# Design review: a minibinder for Diadema translationally-controlled tumor protein homolog

The target is the translationally-controlled tumor protein homolog from Diadema.

Target sequence: MIVYKDIFSGDELFSDAFKIETIGEGLLIRIHGKRITESNDIDDSMIGGNASAEEAAEGLDDSSVTGIDVVMKARMTEVAPFTLKQYKKLIKPYLKRVMDARKEELARLKEEGQTEKAEQLEAELQNFKDHMSSVLEEHILKPFEEKAFAFYQLESNNEEAMIPLMYYPDGETRPYMYFFKLGMKEEKF

Starting binder sequence: SPEEGLTDDERFLYELQILLNEPGEEITPNGVSPNDEKNDAEARAFLRVWREEGPAAAAALAARQ

Predicted complex (target, then binder):
Amino acid sequence: MIVYKDIFSGDELFSDAFKIETIGEGLLIRIHGKRITESNDIDDSMIGGNASAEEAAEGLDDSSVTGIDVVMKARMTEVAPFTLKQYKKLIKPYLKRVMDARKEELARLKEEGQTEKAEQLEAELQNFKDHMSSVLEEHILKPFEEKAFAFYQLESNNEEAMIPLMYYPDGETRPYMYFFKLGMKEEKF
Amino acid sequence: SPEEGLTDDERFLYELQILLNEPGEEITPNGVSPNDEKNDAEARAFLRVWREEGPAAAAALAARQ
Repeated sequence: MIVYKDIFSGDELFSDAFKIETIGEGLLIRIHGKRITESNDIDDSMIGGNASAEEAAEGLDDSSVTGIDVVMKARMTEVAPFTLKQYKKLIKPYLKRVMDARKEELARLKEEGQTEKAEQLEAELQNFKDHMSSVLEEHILKPFEEKAFAFYQLESNNEEAMIPLMYYPDGETRPYMYFFKLGMKEEKF
Repeated sequence: SPEEGLTDDERFLYELQILLNEPGEEITPNGVSPNDEKNDAEARAFLRVWREEGPAAAAALAARQ
């Protein structure tokens, strides 16, 4: 199983249990979300104590949670929608941090003699530098108002981590969620 | 042309600044401007106010920014 984590916070984003689609010259990852309902665990004080049976029974009826699978599994939290102006202020320093972090990683891989990983990262970093601005414009900035994106914080609320985006295509009941490919790292389990 | 002689890093940062800077904001070779810390702090404040005080308070803060 491969788990994908934010390179800055280490928070989980998703795993290869999801269908992973690559768009935007390989710089955006797209996950097709699905609405699910899960039951919550109920602690012993609500069920096993001498608490009122009527109160415990009412709590049991409200124990299920509905949401989008990728969001619930990573314990992401929806934040208030950014305006375009606010998003531009957020994403500029983020993308610079991604470039800087990947340059440092590339230097480390070369120094350690990890030639195959270094060659792959070098190609990915070159592609990022060549295309990330146009990909950002085409998929996010230009359609910003039309797509009416929702935004998410990762589990730790780390302010340096990526902020995934979600939108519903016209006439569809299932959303897409966008992640930045170079802002994530893979861990094999 | 202003792009002539730039490294790939500098070209990326130049393009990013053209796309994302506010009008009148300085273009720099390293992609960092005096406004970046202020802008980052404003975005973080918006997230904190929304989380701690709710959407109405965050909208009021955004209107002042």

All structures and binding effects described here are computational predictions, with no experimental measurements behind them.

## The end of helix 1 and the adjoining loop

In terms of predicted binding, the mutant combining L20→F and D36→Q is a large step backward from the starting design. Binder L20, on helix 1, nestles among target K88, I91, K92 and L136, and phenylalanine keeps these neighbors while adding L141. On helix 2, Q36 rests against target K96, giving up the aspartate's salt bridge to target K92. Binder E22, N39 and E42 also lose hold of target K89. Crowding by the ring or lost charge pairing could be responsible, and neither mutation is kept.

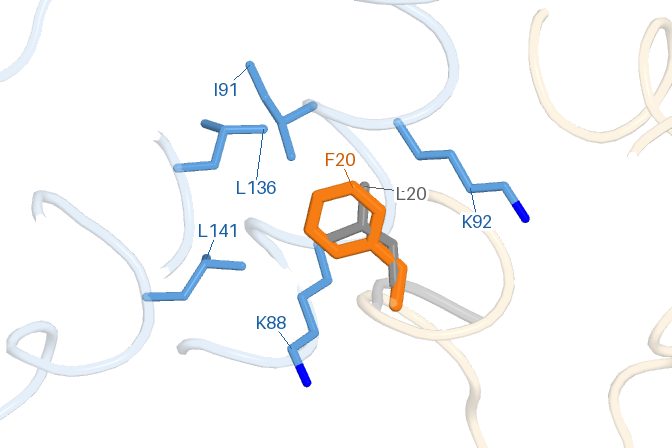
Binder L20→F among target K88, I91, K92, L136 and L141, with the old side chain gray, the new one orange and target residues blue. Here and below, any dashes link polar atoms that lie close in one sampled model; the text counts only contacts that most of the models share.

Consider E22→Q, in the loop after helix 1. It is predicted to help binding. The glutamate forms a salt bridge with target K89, whereas glutamine lies against K85 and K89 and hydrogen-bonds to the K85 backbone. An amide can donate a hydrogen bond where a carboxylate cannot, which may help seat the loop here. Nearby, the backbone of binder L19 gains a hydrogen bond to target K88, and binder L20 reaches target L141. This mutant becomes the best design so far.

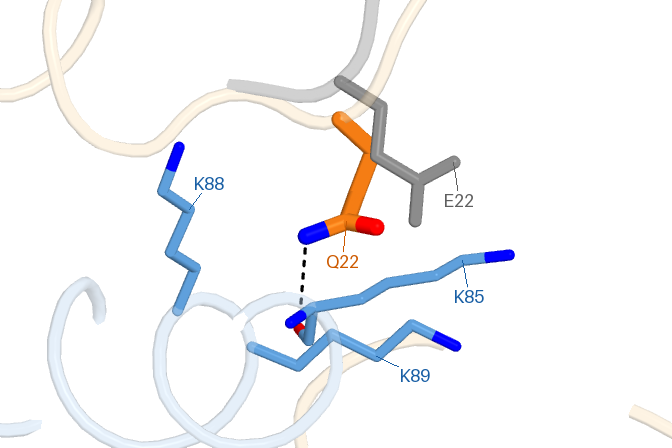
Binder E22→Q beside target K85, K88 and K89.

## Polar contacts on helices 2 and 3

Computed affinity following R48→F and A62→N turns out lower than for the best design so far. On helix 3, asparagine turns a glancing contact with target Q86 into a hydrogen bond. On helix 2, however, F48 finds no lasting partner to replace the arginine's salt bridge with target E159, and binder D40 loses its bridge to target R97. The lost charge pairs plausibly outweigh the new bond, and both mutations are dropped.

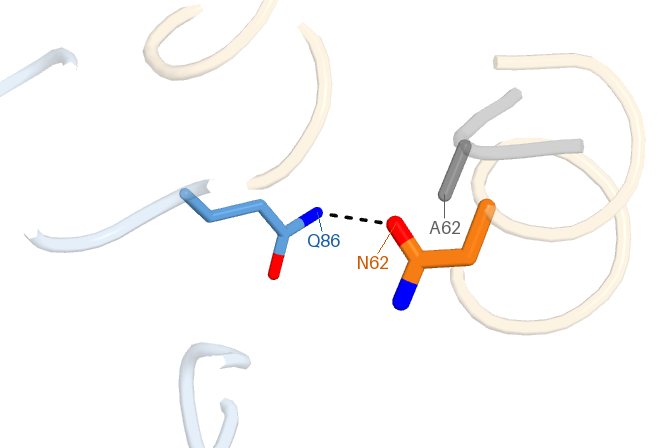
Binder A62→N next to target Q86.

## The binding face of helix 1

When introduced together, L19→Y and R44→H have little effect on predicted binding. Tyrosine keeps the leucine's contacts with target K88, S133 and E137 but loses L141. On helix 2, histidine removes the arginine's positive charge from beside target R97, touches target L90 and hydrogen-bonds to the backbone of target E159. Binder E15 meanwhile loses its bond to target S133. Gains and losses may cancel, and the pair is not kept.

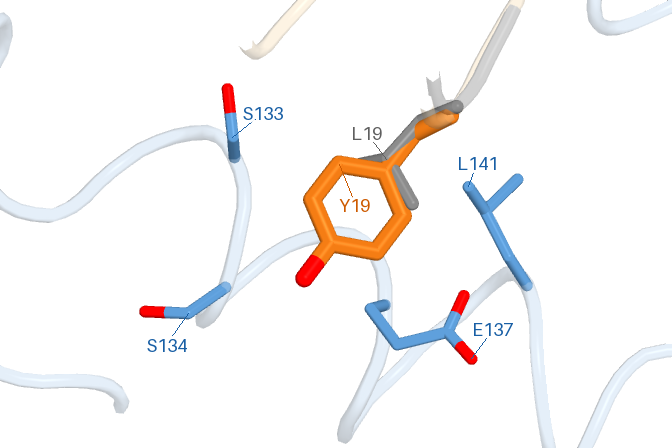
Binder L19→Y near target S133, S134, E137 and L141.

Modelled binding strength for the E15→R mutant seems level with the best design so far. The glutamate's hydrogen bond to target S133 gives way to one between arginine and the backbone of target D130. This looks like an even exchange despite the reversed charge, and the design stays as it is.

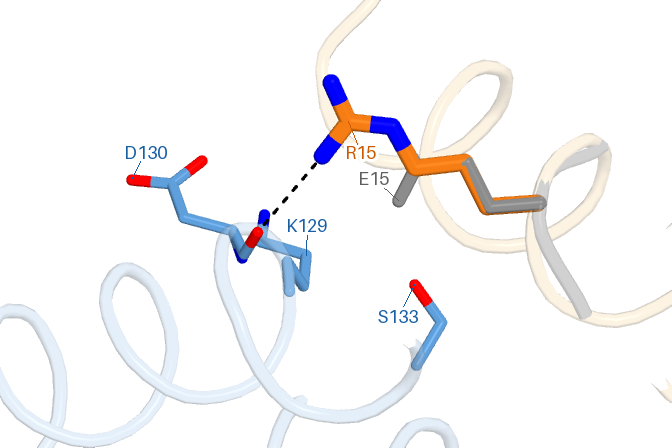
Binder E15→R alongside target K129, D130 and S133.

Between the best design so far and a mutant pairing E15→R with L19→V, the better predicted binder is the mutant. R15 again bonds to the backbone of target D130. Valine retains contact with target E137 and L141, while letting go of S133 and the hydrogen bond to K88. Further along the helix, binder F12 gains target L95 and binder L16 gains target K92 and S133, although binder L13 and N21 lose target M99 and K92, respectively. Since E15→R alone changes little, the gain points to valine, at least alongside R15, perhaps because a smaller side chain lets the helix settle differently. Both mutations are carried forward.

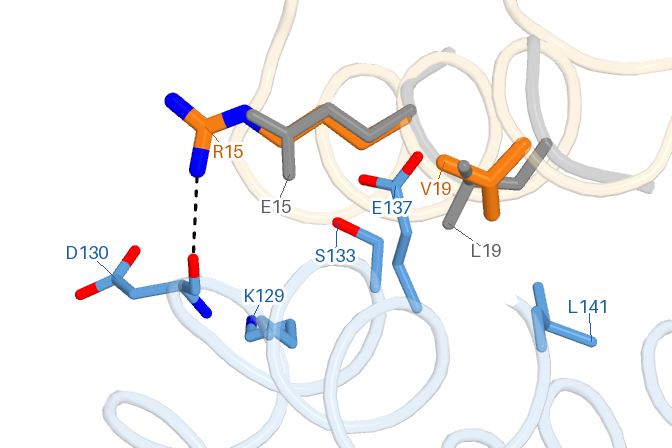
Binder L19→V and E15→R with target K129, D130, S133, E137 and L141.

## Helix 2 and the edges of the interface

For predicted binding, F46→Y is neither a gain nor a loss relative to the best design so far. Either ring on helix 2 lies against target A80 and F82, and the added hydroxyl finds no hydrogen-bond partner on the target. The shared ring appears to do the work, so F46 stays.

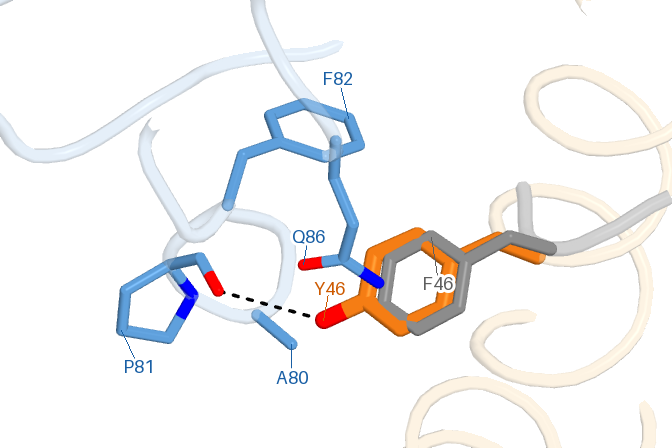
Binder F46→Y beside target A80, P81, F82 and Q86.

Take D8→P together with Q22→E. The pair leaves computed binding about the same. On helix 1, proline keeps the aspartate's contact with target K129 but loses its hydrogen bond to Q126. The restored glutamate gives up the backbone of target K85 and forms a salt bridge, this time with K88. That pairing may explain why undoing an earlier gain shows no net cost. Neither mutation is adopted.

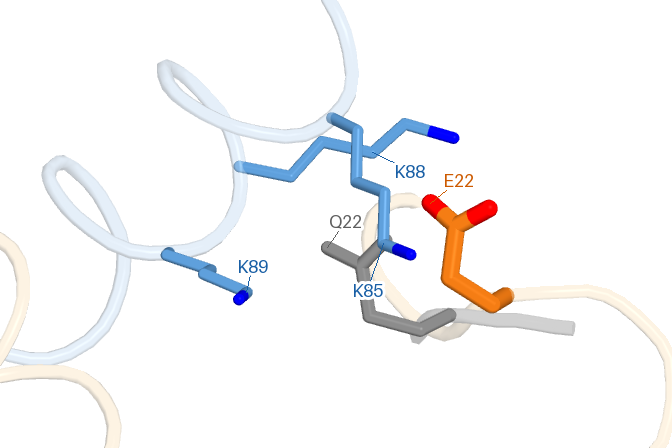
Binder Q22→E near target K85, K88 and K89.

Predicted affinity after W50→S comes out higher. The tryptophan on helix 2 leans on target V79 and A80, whereas serine hydrogen-bonds to the A80 backbone. Binder F46, L47 and R48 also gain packing against target P81, I163 and E159, respectively. Removing the bulky ring probably lets the helix fit more closely against these target loops. S50 joins the best design so far.

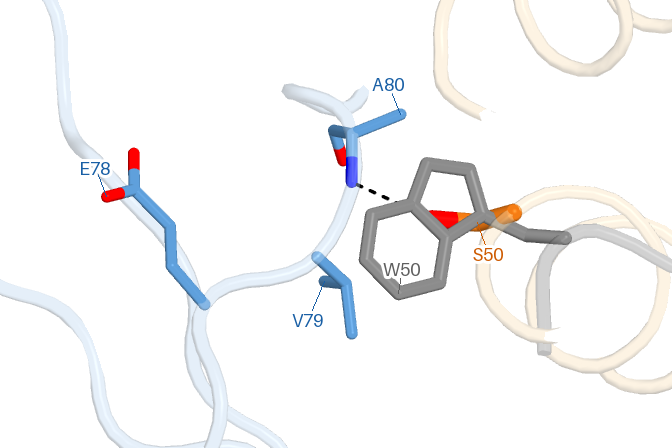
Binder W50→S next to target E78, V79 and A80.

Introduced into this binder, Q22→E and R44→K have no clear effect on modelled binding. E22 again swaps the bond to the backbone of target K85 for a salt bridge with K88. Lysine mimics arginine, touching target E159 and pairing with E160 while remaining near the like charge of R97. The exchanges appear roughly equivalent, and neither is retained.

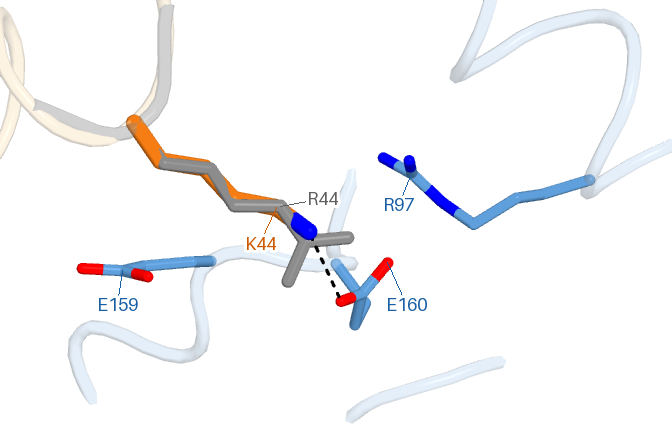
Binder R44→K among target R97, E159 and E160.

Expected binding strength for the R51→H mutant looks on a par with the best design so far. This helix 2 arginine hydrogen-bonds to target Q153, touches N157 and forms a salt bridge with E159. Histidine engages only N157, adding a hydrogen bond there. Either that bond compensates or the arginine's contacts contribute little. R51 remains.

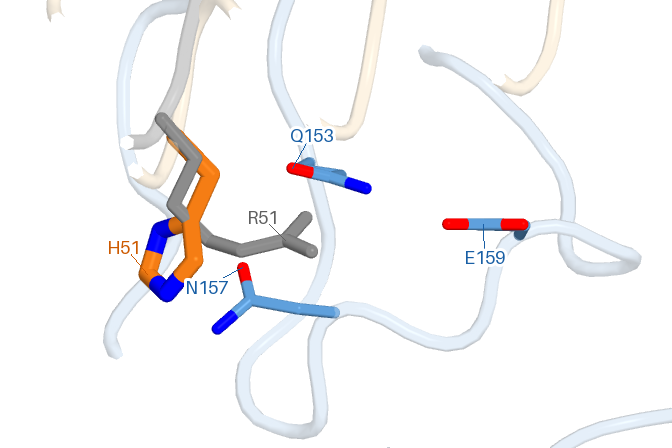
Binder R51→H with target Q153, N157 and E159.

Of the best design so far and the mutant carrying N21→Q and L47→Y, the stronger predicted binder is the existing design. Loop position 21 only grazes target K88 with either amide. On helix 2, L47 sits against hydrophobic target V79, F82 and I163, while tyrosine keeps I163 but leaves the other two for polar Q153 and E159. Binder L20 also loses target L136, and binder F46 loses target P81. Poorer hydrophobic packing around the tyrosine is the likelier cause, though it is not tested alone. Both mutations are discarded.

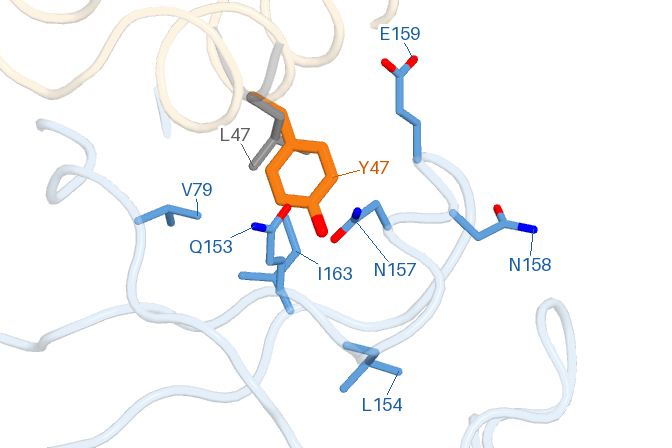
Binder L47→Y with nearby target residues including V79, Q153, E159 and I163.

As far as computed binding goes, R11→S is neither an advance nor a setback. The arginine on helix 1 only brushes target D130, and serine makes no persistent contact, so there seems little to lose. Binder R15 picks up a hydrogen bond to the backbone of target K129 without evident benefit. R11 is kept.

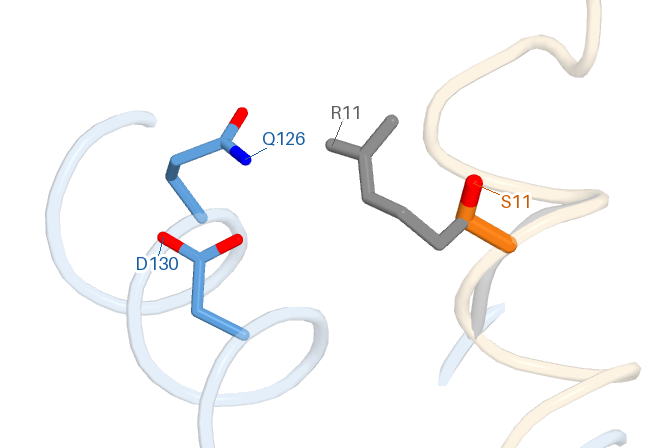
Binder R11→S near target Q126 and D130.

## The middle of helix 2

Consider A43→L. It is predicted to hurt binding. Alanine sits against target L90, and leucine extends to F82 and K89 as well. Elsewhere, however, binder L16, F46 and A62 lose their packing against target K92, P81 and Q86, respectively. With losses on all three helices, the larger side chain may be acting as a wedge. A43 stays.

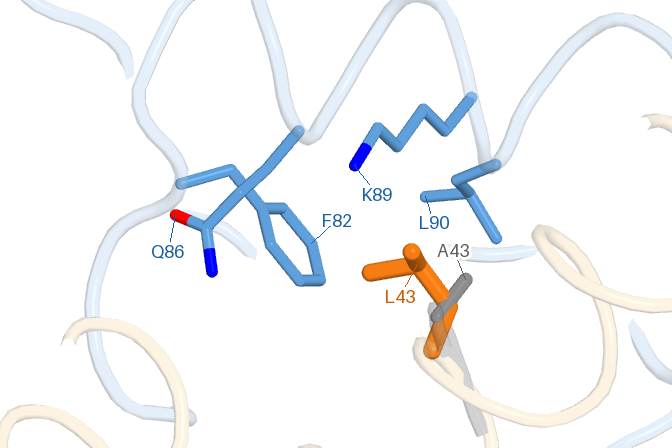
Binder A43→L among target F82, Q86, K89 and L90.

Modelled affinity following R44→W turns out far lower than for the best design so far. Tryptophan contacts target L90, N158 and E159 and bonds to the E159 backbone, but forfeits the arginine's salt bridge with E160. Target K92 also loses packing from binder L16 and D36 and a hydrogen bond from binder G31, though it gains one from binder N21. Histidine makes similar local contacts in the earlier double mutant without a net penalty, which suggests that tryptophan's bulk is much of the problem. The mutation is rejected.

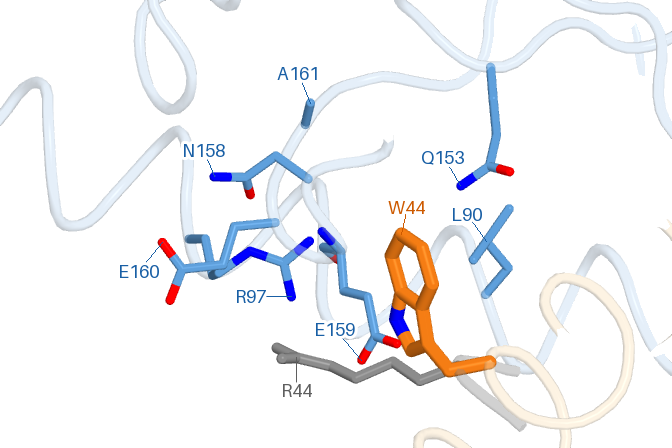
Binder R44→W with surrounding target residues including L90, R97, N158, E159 and E160.

## The interface as a whole

The best design overall carries E15→R, L19→V, E22→Q and W50→S. It is predicted to bind far better than the starting design, and its interface is modelled with confidence.

Final binder sequence: SPEEGLTDDERFLYRLQIVLNQPGEEITPNGVSPNDEKNDAEARAFLRVSREEGPAAAAALAARQ

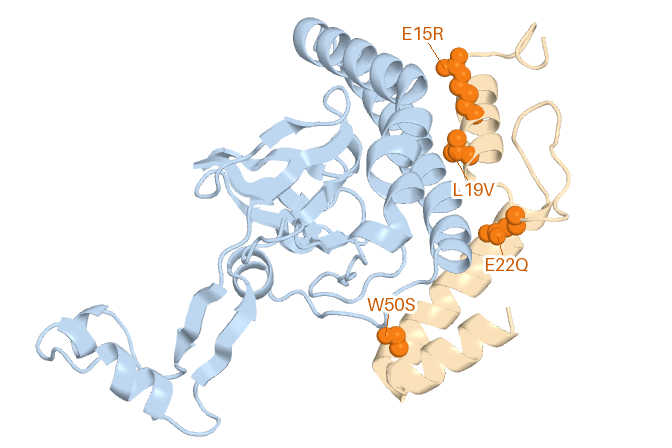
The final complex, with the target pale blue, the binder pale orange and the side chains that differ from the start as orange spheres.

The predictions favor two closely fitted hydrophobic patches. On helix 1, binder F12, L16 and L20 cover target I91, L95, M99, F128 and L136, with compact valine preferred at position 19 alongside R15. F12 and L16 are never mutated, so their importance is inferred from contacts. On helix 2, the favored set is a small A43 against target L90, an aromatic ring at position 46 against target A80 and F82, an aliphatic L47 against target V79, F82 and I163, and a small, polar S50 at the backbone of target A80.

Around these patches, the predictions favor complementary charges: acidic binder D9, D36, D40 and E42 facing the target's lysines and R97, and basic residues at binder positions 44 and 48 facing target E160 and E159. Glutamine at binder position 22 helps initially, though glutamate appears comparable in later double mutants. Binder positions 8, 11, 15 and 51 tolerate the substitutions tried.

The main thing the predictions disfavor is added bulk in the middle of helix 2, as with leucine at 43 or tryptophan at 44. Aromatic rings at binder positions 20, 47 and 48 and loss of the charge on D36 are also suspect, although each is tested only with a second mutation. Extra local contacts bring no predicted benefit in mutants that loosen the binder's wider hold around target K89 and K92.